The target was a HicB family antitoxin from a Pseudomonadaceae toxin-antitoxin system: MSRRALASVASDQEVAVPYQVSLSPEVAEAVRTSIDHSKQSWPEWVDLAISRLMRESKEERENLLADPKPGSRSGKQTLSFRIYPSTLQQIRQLAKENRSNMHTVLSHAFFMHALSTDLSA

The starting binder was a three-helix miniprotein of 88 residues: SRMAAYYREIERLMGENLEKNLHNLEILIKIYKNEKKDYKEYRKEREAAGLVSEEEKKEEKEIDKEIKKVDKLAEKAEKAIEKAKKKQ

In silico complex, binder last:
């Protein structure tokens, strides 16, 4: 299977699977606002969020994912969504490469991507 | 560190187009303050449990320096947001 053929069929063959993450209320709201504004499906939005994180330099990714300290005490919201298995694998790889965890990778990718959305339009 | 990441993101949102970024900048500052609070609680718990090595104390000192920088920038950002809202 060529890389081009896989990419061209990814949305047809790659079936998104359910997943969830616990986020602060502020981040969860920013994410919902961003995806509503973007008019994208959840798997597409999440894939773009991970892609944005992947485009950061190695040093910046290390800064973003470093020191996986304990979570917030302000209460967490569970955000349920669908994600492509290929995106999930990228998250696993990022967590491994940065001595982090999947929750931290997802949280920061969502955080960065949601807060980069231009809401003025 | 993660505190360096907050500095970079606050600086970016302020510099790119503050009027377009007002809402996102407010959210970012709130998220930072909550994470700073959680970090300080975590650190206090570890100190009380006697789990802080000399190397970790050095790390905490560097993170405290970064927190001071982010706090100063966040205060500047909050003032800029307030001014921009009054013009609206």
């Amino acid at each position: 299977m060529s890389r081009r053929a896989l990419a061209s069929v990814a949305s047809d063959q790659e079936v998104a699977v359910p997943y969830q993450v616990s986020l602060s209320p502020e981040v969860a709201e920013a994410v919902r606002t961003s995806i509503d504004h973007s008019k994208q499906s959840w798997p597409e939005w999440v894939d773009l969020a991970i892609s944005r994180l992947m485009r950061e330099s190695k040093e910046e990714r290390e800064n973003l994912l470093a020191d996986p300290k304990p979570g917030s005490r302000s209460g967490k919201q569970t955000l349920s969504f669908r994600i492509y298995p290929s995106t999930l694998q990228q998250i696993r790889q990022l967590a491994k490469e940065n001595r982090s965890n999947m929750h931290t990778v997802l949280s920061h990718a969502f955080f960065m991507h949601a807060l980069s959305t231009d809401l003025s339009a | 560190s993660r505190m360096a990441a907050y500095y970079r993101e606050i600086e970016r949102l302020m510099g790119e187009n503050l009027e377009k970024n007002l809402h996102n900048l407010e959210i970012l500052i709130k998220i930072y303050k909550n994470e700073k609070k959680d970090y300080k609680e975590y650190r206090k718990e570890r100190e009380a449990a006697g789990l802080v090595s000399e190397e970790e104390k050095k790390e905490e000192k560097e993170i405290d320096k970064e927190i001071k920088k982010v706090d100063k920038l966040a205060e500047k950002a909050e003032k800029a947001i307030e001014k921009a809202k009054k013009k609206q």

The site combined a hydrophobic patch (target L64, F111 and L115) with an acidic rim (E26, E56, E60 and D118) and a loop from K69 to R73. The binder lay across it with helices 1 and 2. All structures and changes in binding described here were computed, and none was checked by experiment.

Each design was made from, and compared with, the best one so far, called the reference. Replacements always refer to the binder.

## Design 1

Y6K/N24I reduced predicted binding, and the complex could not be modelled reliably. Binder Y6 had rested on target F111, while N24 had hydrogen-bonded to the backbone of target L115 and T117. Lysine lacks an aromatic ring and isoleucine cannot form side-chain hydrogen bonds, so either loss may have mattered.

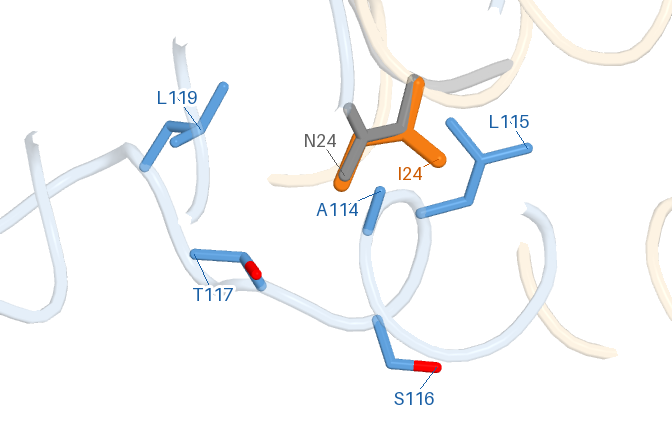
N24I, laid onto the earlier pose near target L115 and T117, with the old side chain gray, the new one orange and target residues blue. Throughout, dashed lines are the polar contacts of just the one model drawn; the text goes by what most predictions agree on, which may be fewer bonds.

## Design 2

With R12V/D38E, predicted binding fell and the binder's position became uncertain. Its R12 had hydrogen-bonded to target S116, and its D38 to target S72 and the R73 backbone. Valine cannot stand in for arginine's long polar arm, and glutamate's extra carbon may have misplaced the acid.

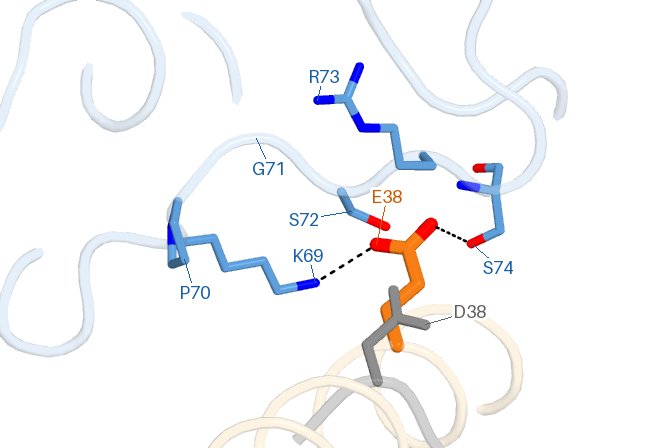
D38E beside target S72 and R73.

## Design 3

Predicted binding was reduced by R8H/N24D, with no dependable pose. Binder R8 had formed salt bridges with target E56 and E60, which a shorter, mostly neutral histidine would struggle to keep. Aspartate resembles asparagine in shape but cannot donate a hydrogen bond to a backbone carbonyl.

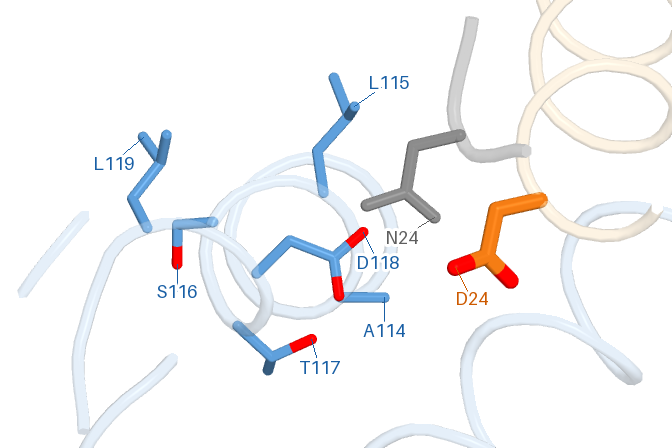
N24D near target L115, T117 and D118.

## Design 4

N24L/E41S also lowered predicted binding and left the docking unresolved. Binder E41 had only grazed target R73, making position 24 the likelier cause: leucine is about the size of asparagine but offers the target backbone no polar partner.

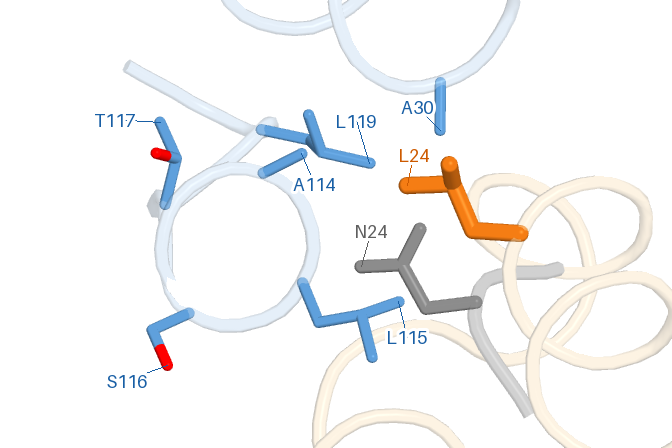
N24L near target L115 and T117.

## Design 5

For N24K/N34D, predicted binding was reduced, again without a trustworthy pose. Lysine can donate hydrogen bonds, but may have been too long for the space binder N24 occupied. Binder N34 had brushed target E26 and S74, so an acid there might also have been repelled by E26.

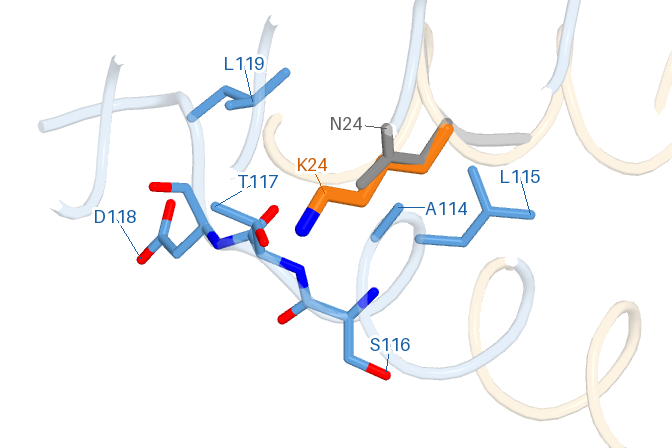
N24K, laid onto the earlier pose near target L115 and T117.

## Design 6

D38W/Y42T weakened predicted binding, and no convincing complex emerged. Both positions faced the target loop, binder D38 bonding to S72 and R73, and binder Y42 lying against K69 and P70. Tryptophan added bulk and threonine removed it, possibly spoiling that fit.

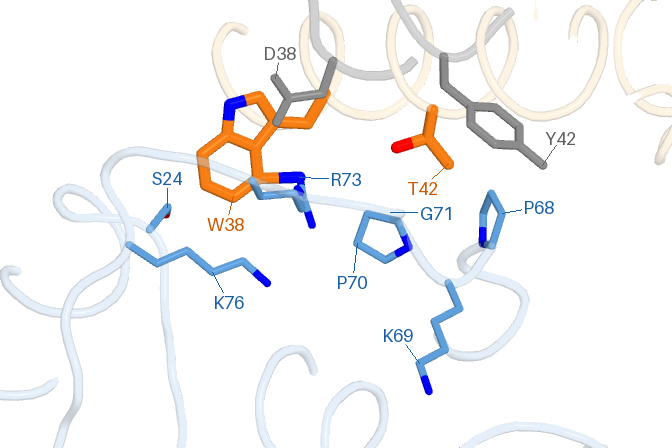
D38W/Y42T by target K69, P70, G71 and R73.

## Design 7

E9F/E41K greatly improved predicted binding, and this design became the reference. Binder E9 had hardly reached target M112, whereas F9 nestled against F111, M112 and L115. K41 made no lasting contact, and binder R12 gained a salt bridge to target E56. Covering a hydrophobic patch with a ring in place of a charge probably drove the gain, although F9 was not tested alone.

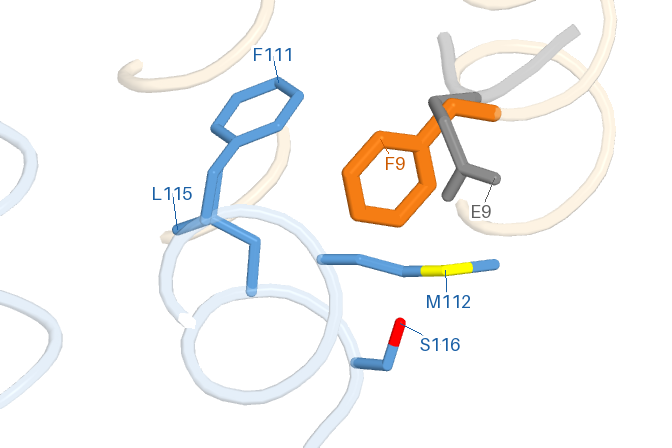
E9F against target F111, M112 and L115.

## Design 8

H23K/N24S improved predicted binding further and was carried forward. Binder H23 had lacked a stable partner, but K23 lay against target L119, presumably through its hydrocarbon stem. In the reference, binder N24 bonded to the target backbone only at L115; S24 kept that bond and restored the one to T117. Either replacement could have helped, despite binder Y6 losing contact with target F111.

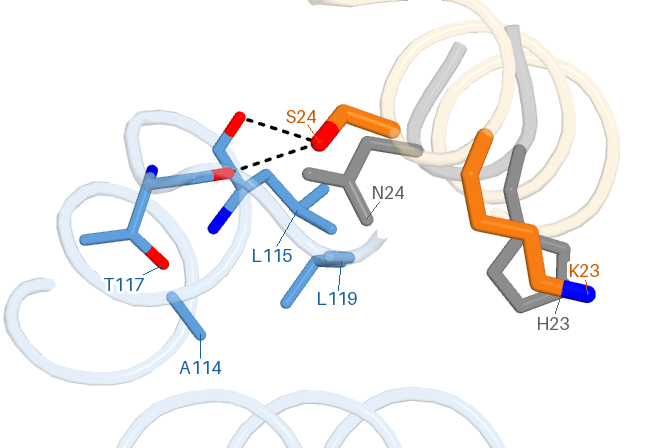
H23K/N24S beside target L115, T117 and L119.

## Design 9

Predicted binding dropped with K23N/D38I. The shorter asparagine lost the binder's contact with target L119. Binder D38 was by now only skimming the target loop, as was its isoleucine replacement, so the loss pointed tentatively to K23.

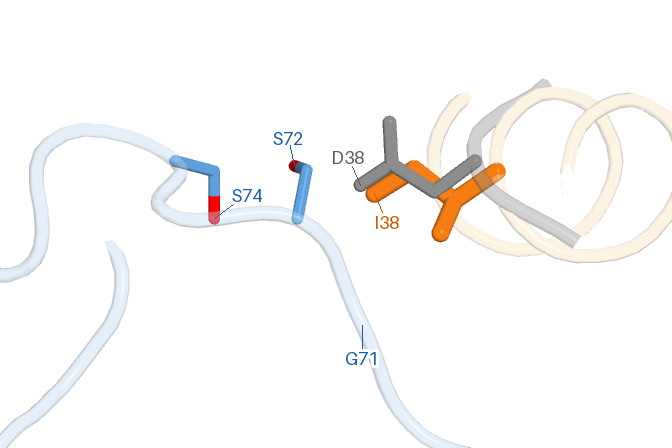
D38I near target G71 and S72.

## Design 10

F9Y/K30R sharply reduced predicted binding. Binder Y9 touched target L64 and M112 but no longer F111 or L115, suggesting that its hydroxyl fitted the hydrophobic patch poorly. Binder I31 also lost contact with target E26. Binder R30 added a salt bridge to E26 and binder R2 settled against target H108, but these did not compensate.

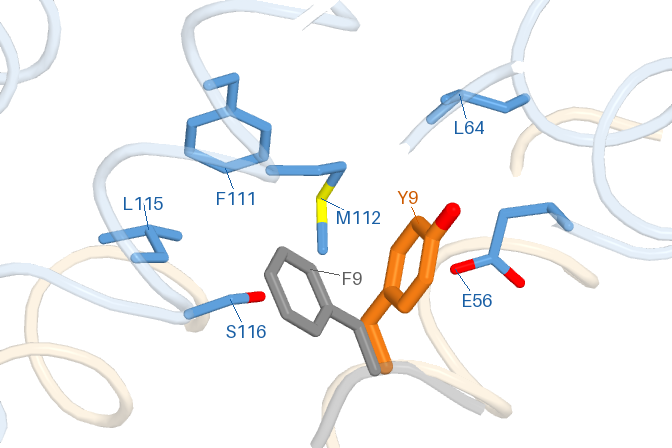
F9Y among target L64, F111, M112 and L115.

## Design 11

R8H/L28E brought a large reduction in predicted binding and an unreliable pose. Binder L28 had covered target F111 and L115, where burying a charge would be costly. Histidine also put the salt bridge from binder R8 to target E60 at risk.

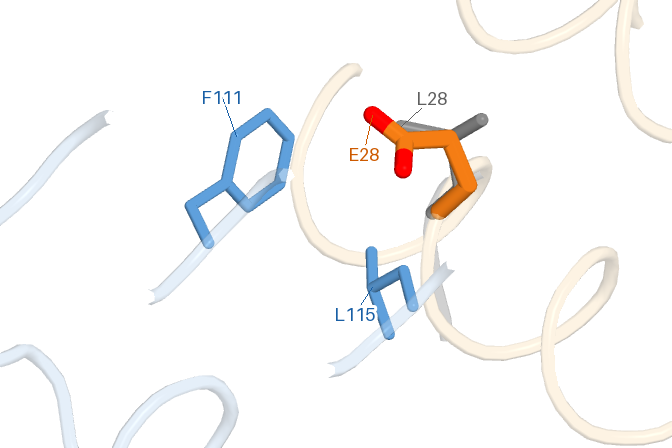
L28E, laid onto the earlier pose by target F111 and L115.

## Design 12

With L13A/D38H, predicted binding was much reduced and the binder could not be placed with confidence. Its L13 had made only slight contact with target L115, and its D38 with target P70 and G71, so the contacts did not explain the loss. L13 may have supported the binder's own helices.

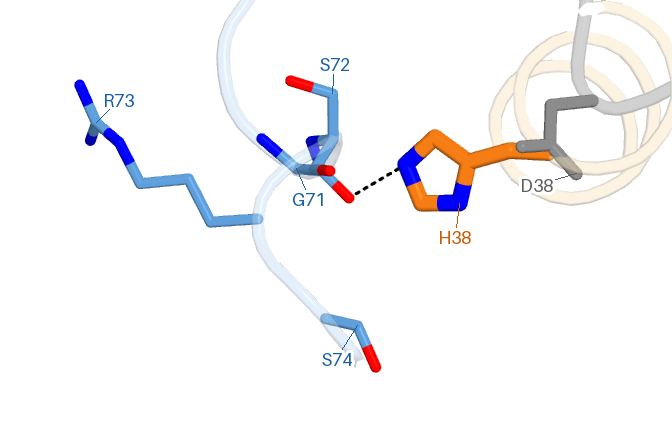
D38H near target G71, S72 and R73.

## Design 13

D38Q/Y42D left predicted binding essentially unchanged, and the reference stayed. Binder Q38 grazed target S72 instead of P70 and G71, while D42 skimmed K69 to G71 where Y42 had held no stable contact. The target loop seemed to contribute little at this stage.

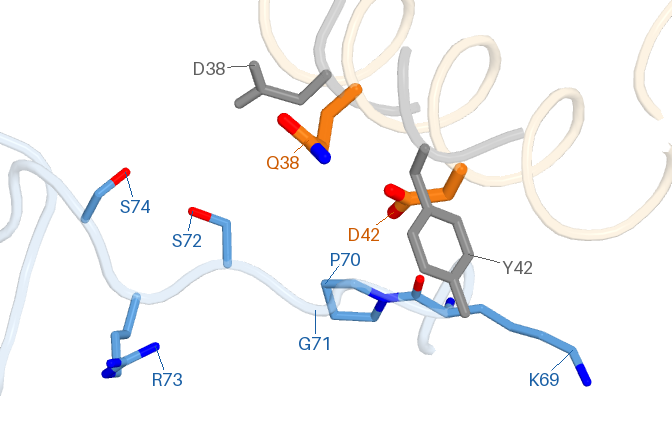
D38Q/Y42D along the target loop from K69 to S74.

## Design 14

Predicted binding fell steeply with L13V/L28Y, and the pose was doubtful. Tyrosine may have been too bulky and polar for binder L28's place against target F111 and L115. Binder L13, at the edge of L115, was also shortened again, so neither replacement could be singled out.

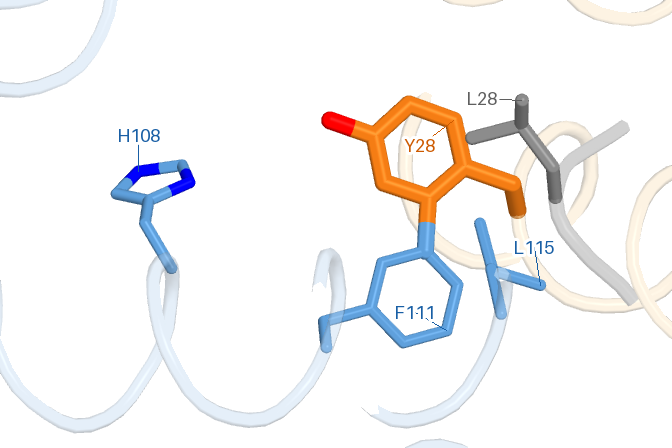
L28Y near target H108, F111 and L115.

## Design 15

R8N/I31V improved predicted binding, giving a new reference. Binder N8 hydrogen-bonded to target E60 in place of arginine's salt bridge. Binder V31 kept isoleucine's contact with target F111 but gave up E26 and V27. These leaner contacts did not explain the gain, though smaller side chains may have let the helices seat more comfortably.

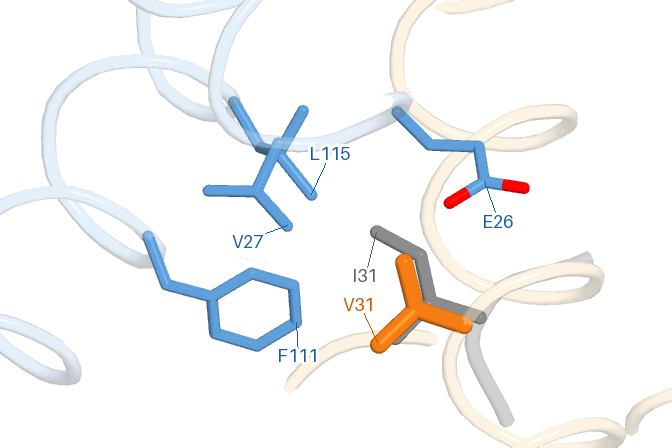
I31V near target E26, V27 and F111.

## Design 16

R12T/K20N reduced predicted binding. Binder T12 lost arginine's salt bridge to target E56, while position 20 only brushed target D118 before and after. The missing bridge was the likelier cause, consistent with the earlier decline in the design containing R12V.

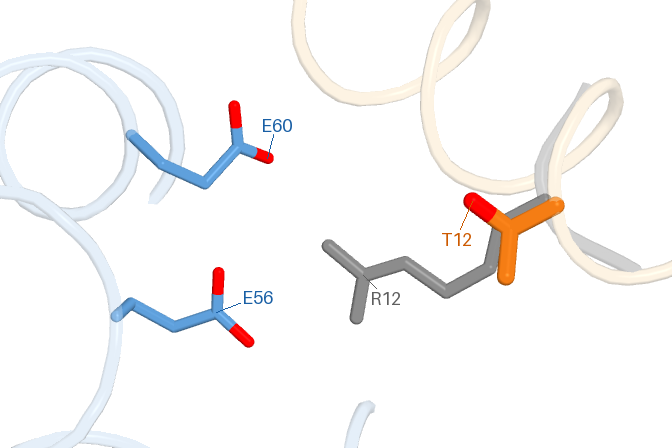
R12T near target E56 and E60.

## Design 17

A4H/S24I cut predicted binding heavily, leaving no credible pose. Binder A4 had just reached target N63, where histidine might have been crowded. Isoleucine could not reproduce the bonds from binder S24 to the backbone of target L115 and T117, echoing design 1.

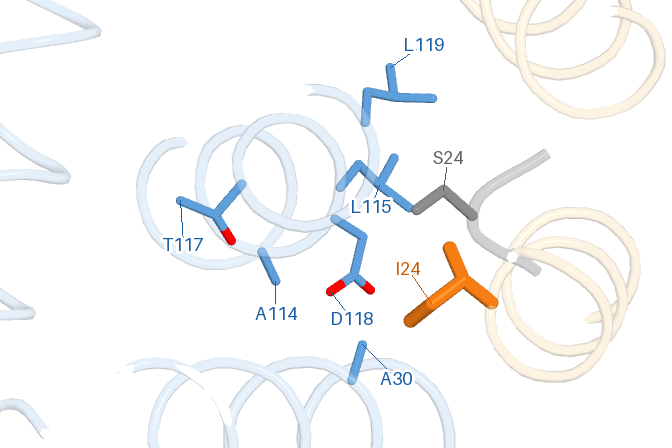
S24I near target L115, T117 and L119.

## Design 18

Predicted binding was about the same with R46M/K87A, which was not kept. Neither binder position, on helices 2 and 3 respectively, engaged the target before or after, which probably explained why both charges were dispensable.

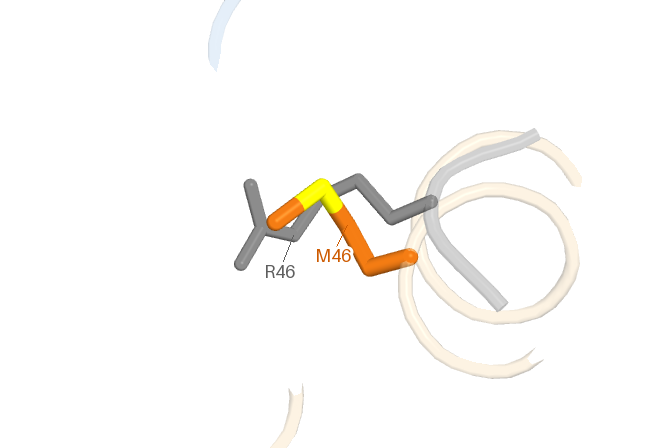
R46M, with no target residue close enough to draw.

## Design 19

E66D/E82A made no appreciable difference to predicted binding and was also set aside. Both positions lay on binder helix 3, and neither the old nor the new side chains held a contact with the target.

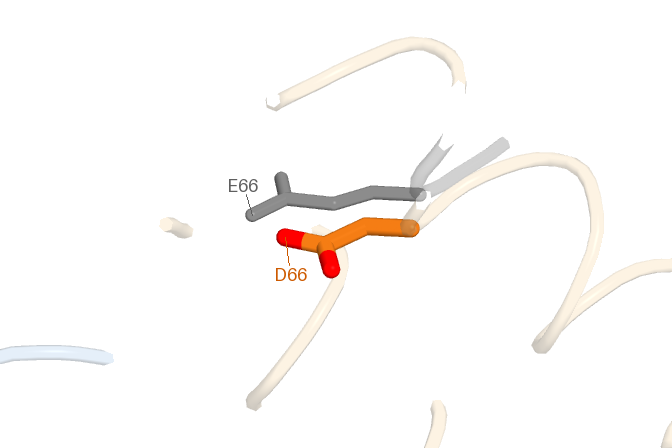
E66D, with no target residue near enough to show.

## What the predictions favor

Design 15 was the best overall, carrying R8N/E9F/H23K/N24S/I31V/E41K. Its interface was modelled with confidence, and its predicted binding was far better than at the start.

Its sequence was: SRMAAYYNFIERLMGENLEKNLKSLEILIKVYKNEKKDYKKYRKEREAAGLVSEEEKKEEKEIDKEIKKVDKLAEKAEKAIEKAKKKQ

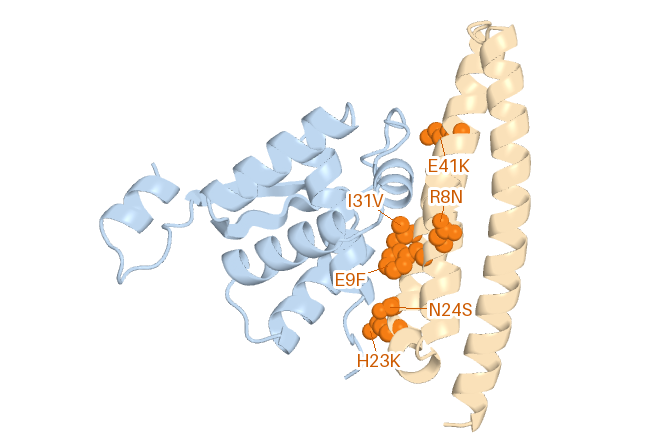
The whole final complex, with the target pale blue, the binder pale orange and side chains that differ from the start as orange spheres.

Because replacements came in pairs, preferences at single positions remain inferences. The predictions chiefly favored hydrophobic cover for target F111, M112 and L115, supplied by binder F9, I27, L28 and V31. Next to this patch, binder position 24 suited a small, neutral hydrogen-bond donor such as serine for the backbone of target L115 and T117.

Around the rim, the favored design placed binder K23 against target L119, and paired binder R12, N8 and K30 with target E56, E60 and E26, respectively. Binder S1, R2 and A5 met target N63, L64 and H108. The helix 3 positions tested, and binder 38 and 42 by the target loop, appeared to matter less in later designs.

The predictions argued against a charge or tyrosine at binder positions 9 and 28, hydrophobic or charged side chains at 24, and shortening L13, R12 or K23.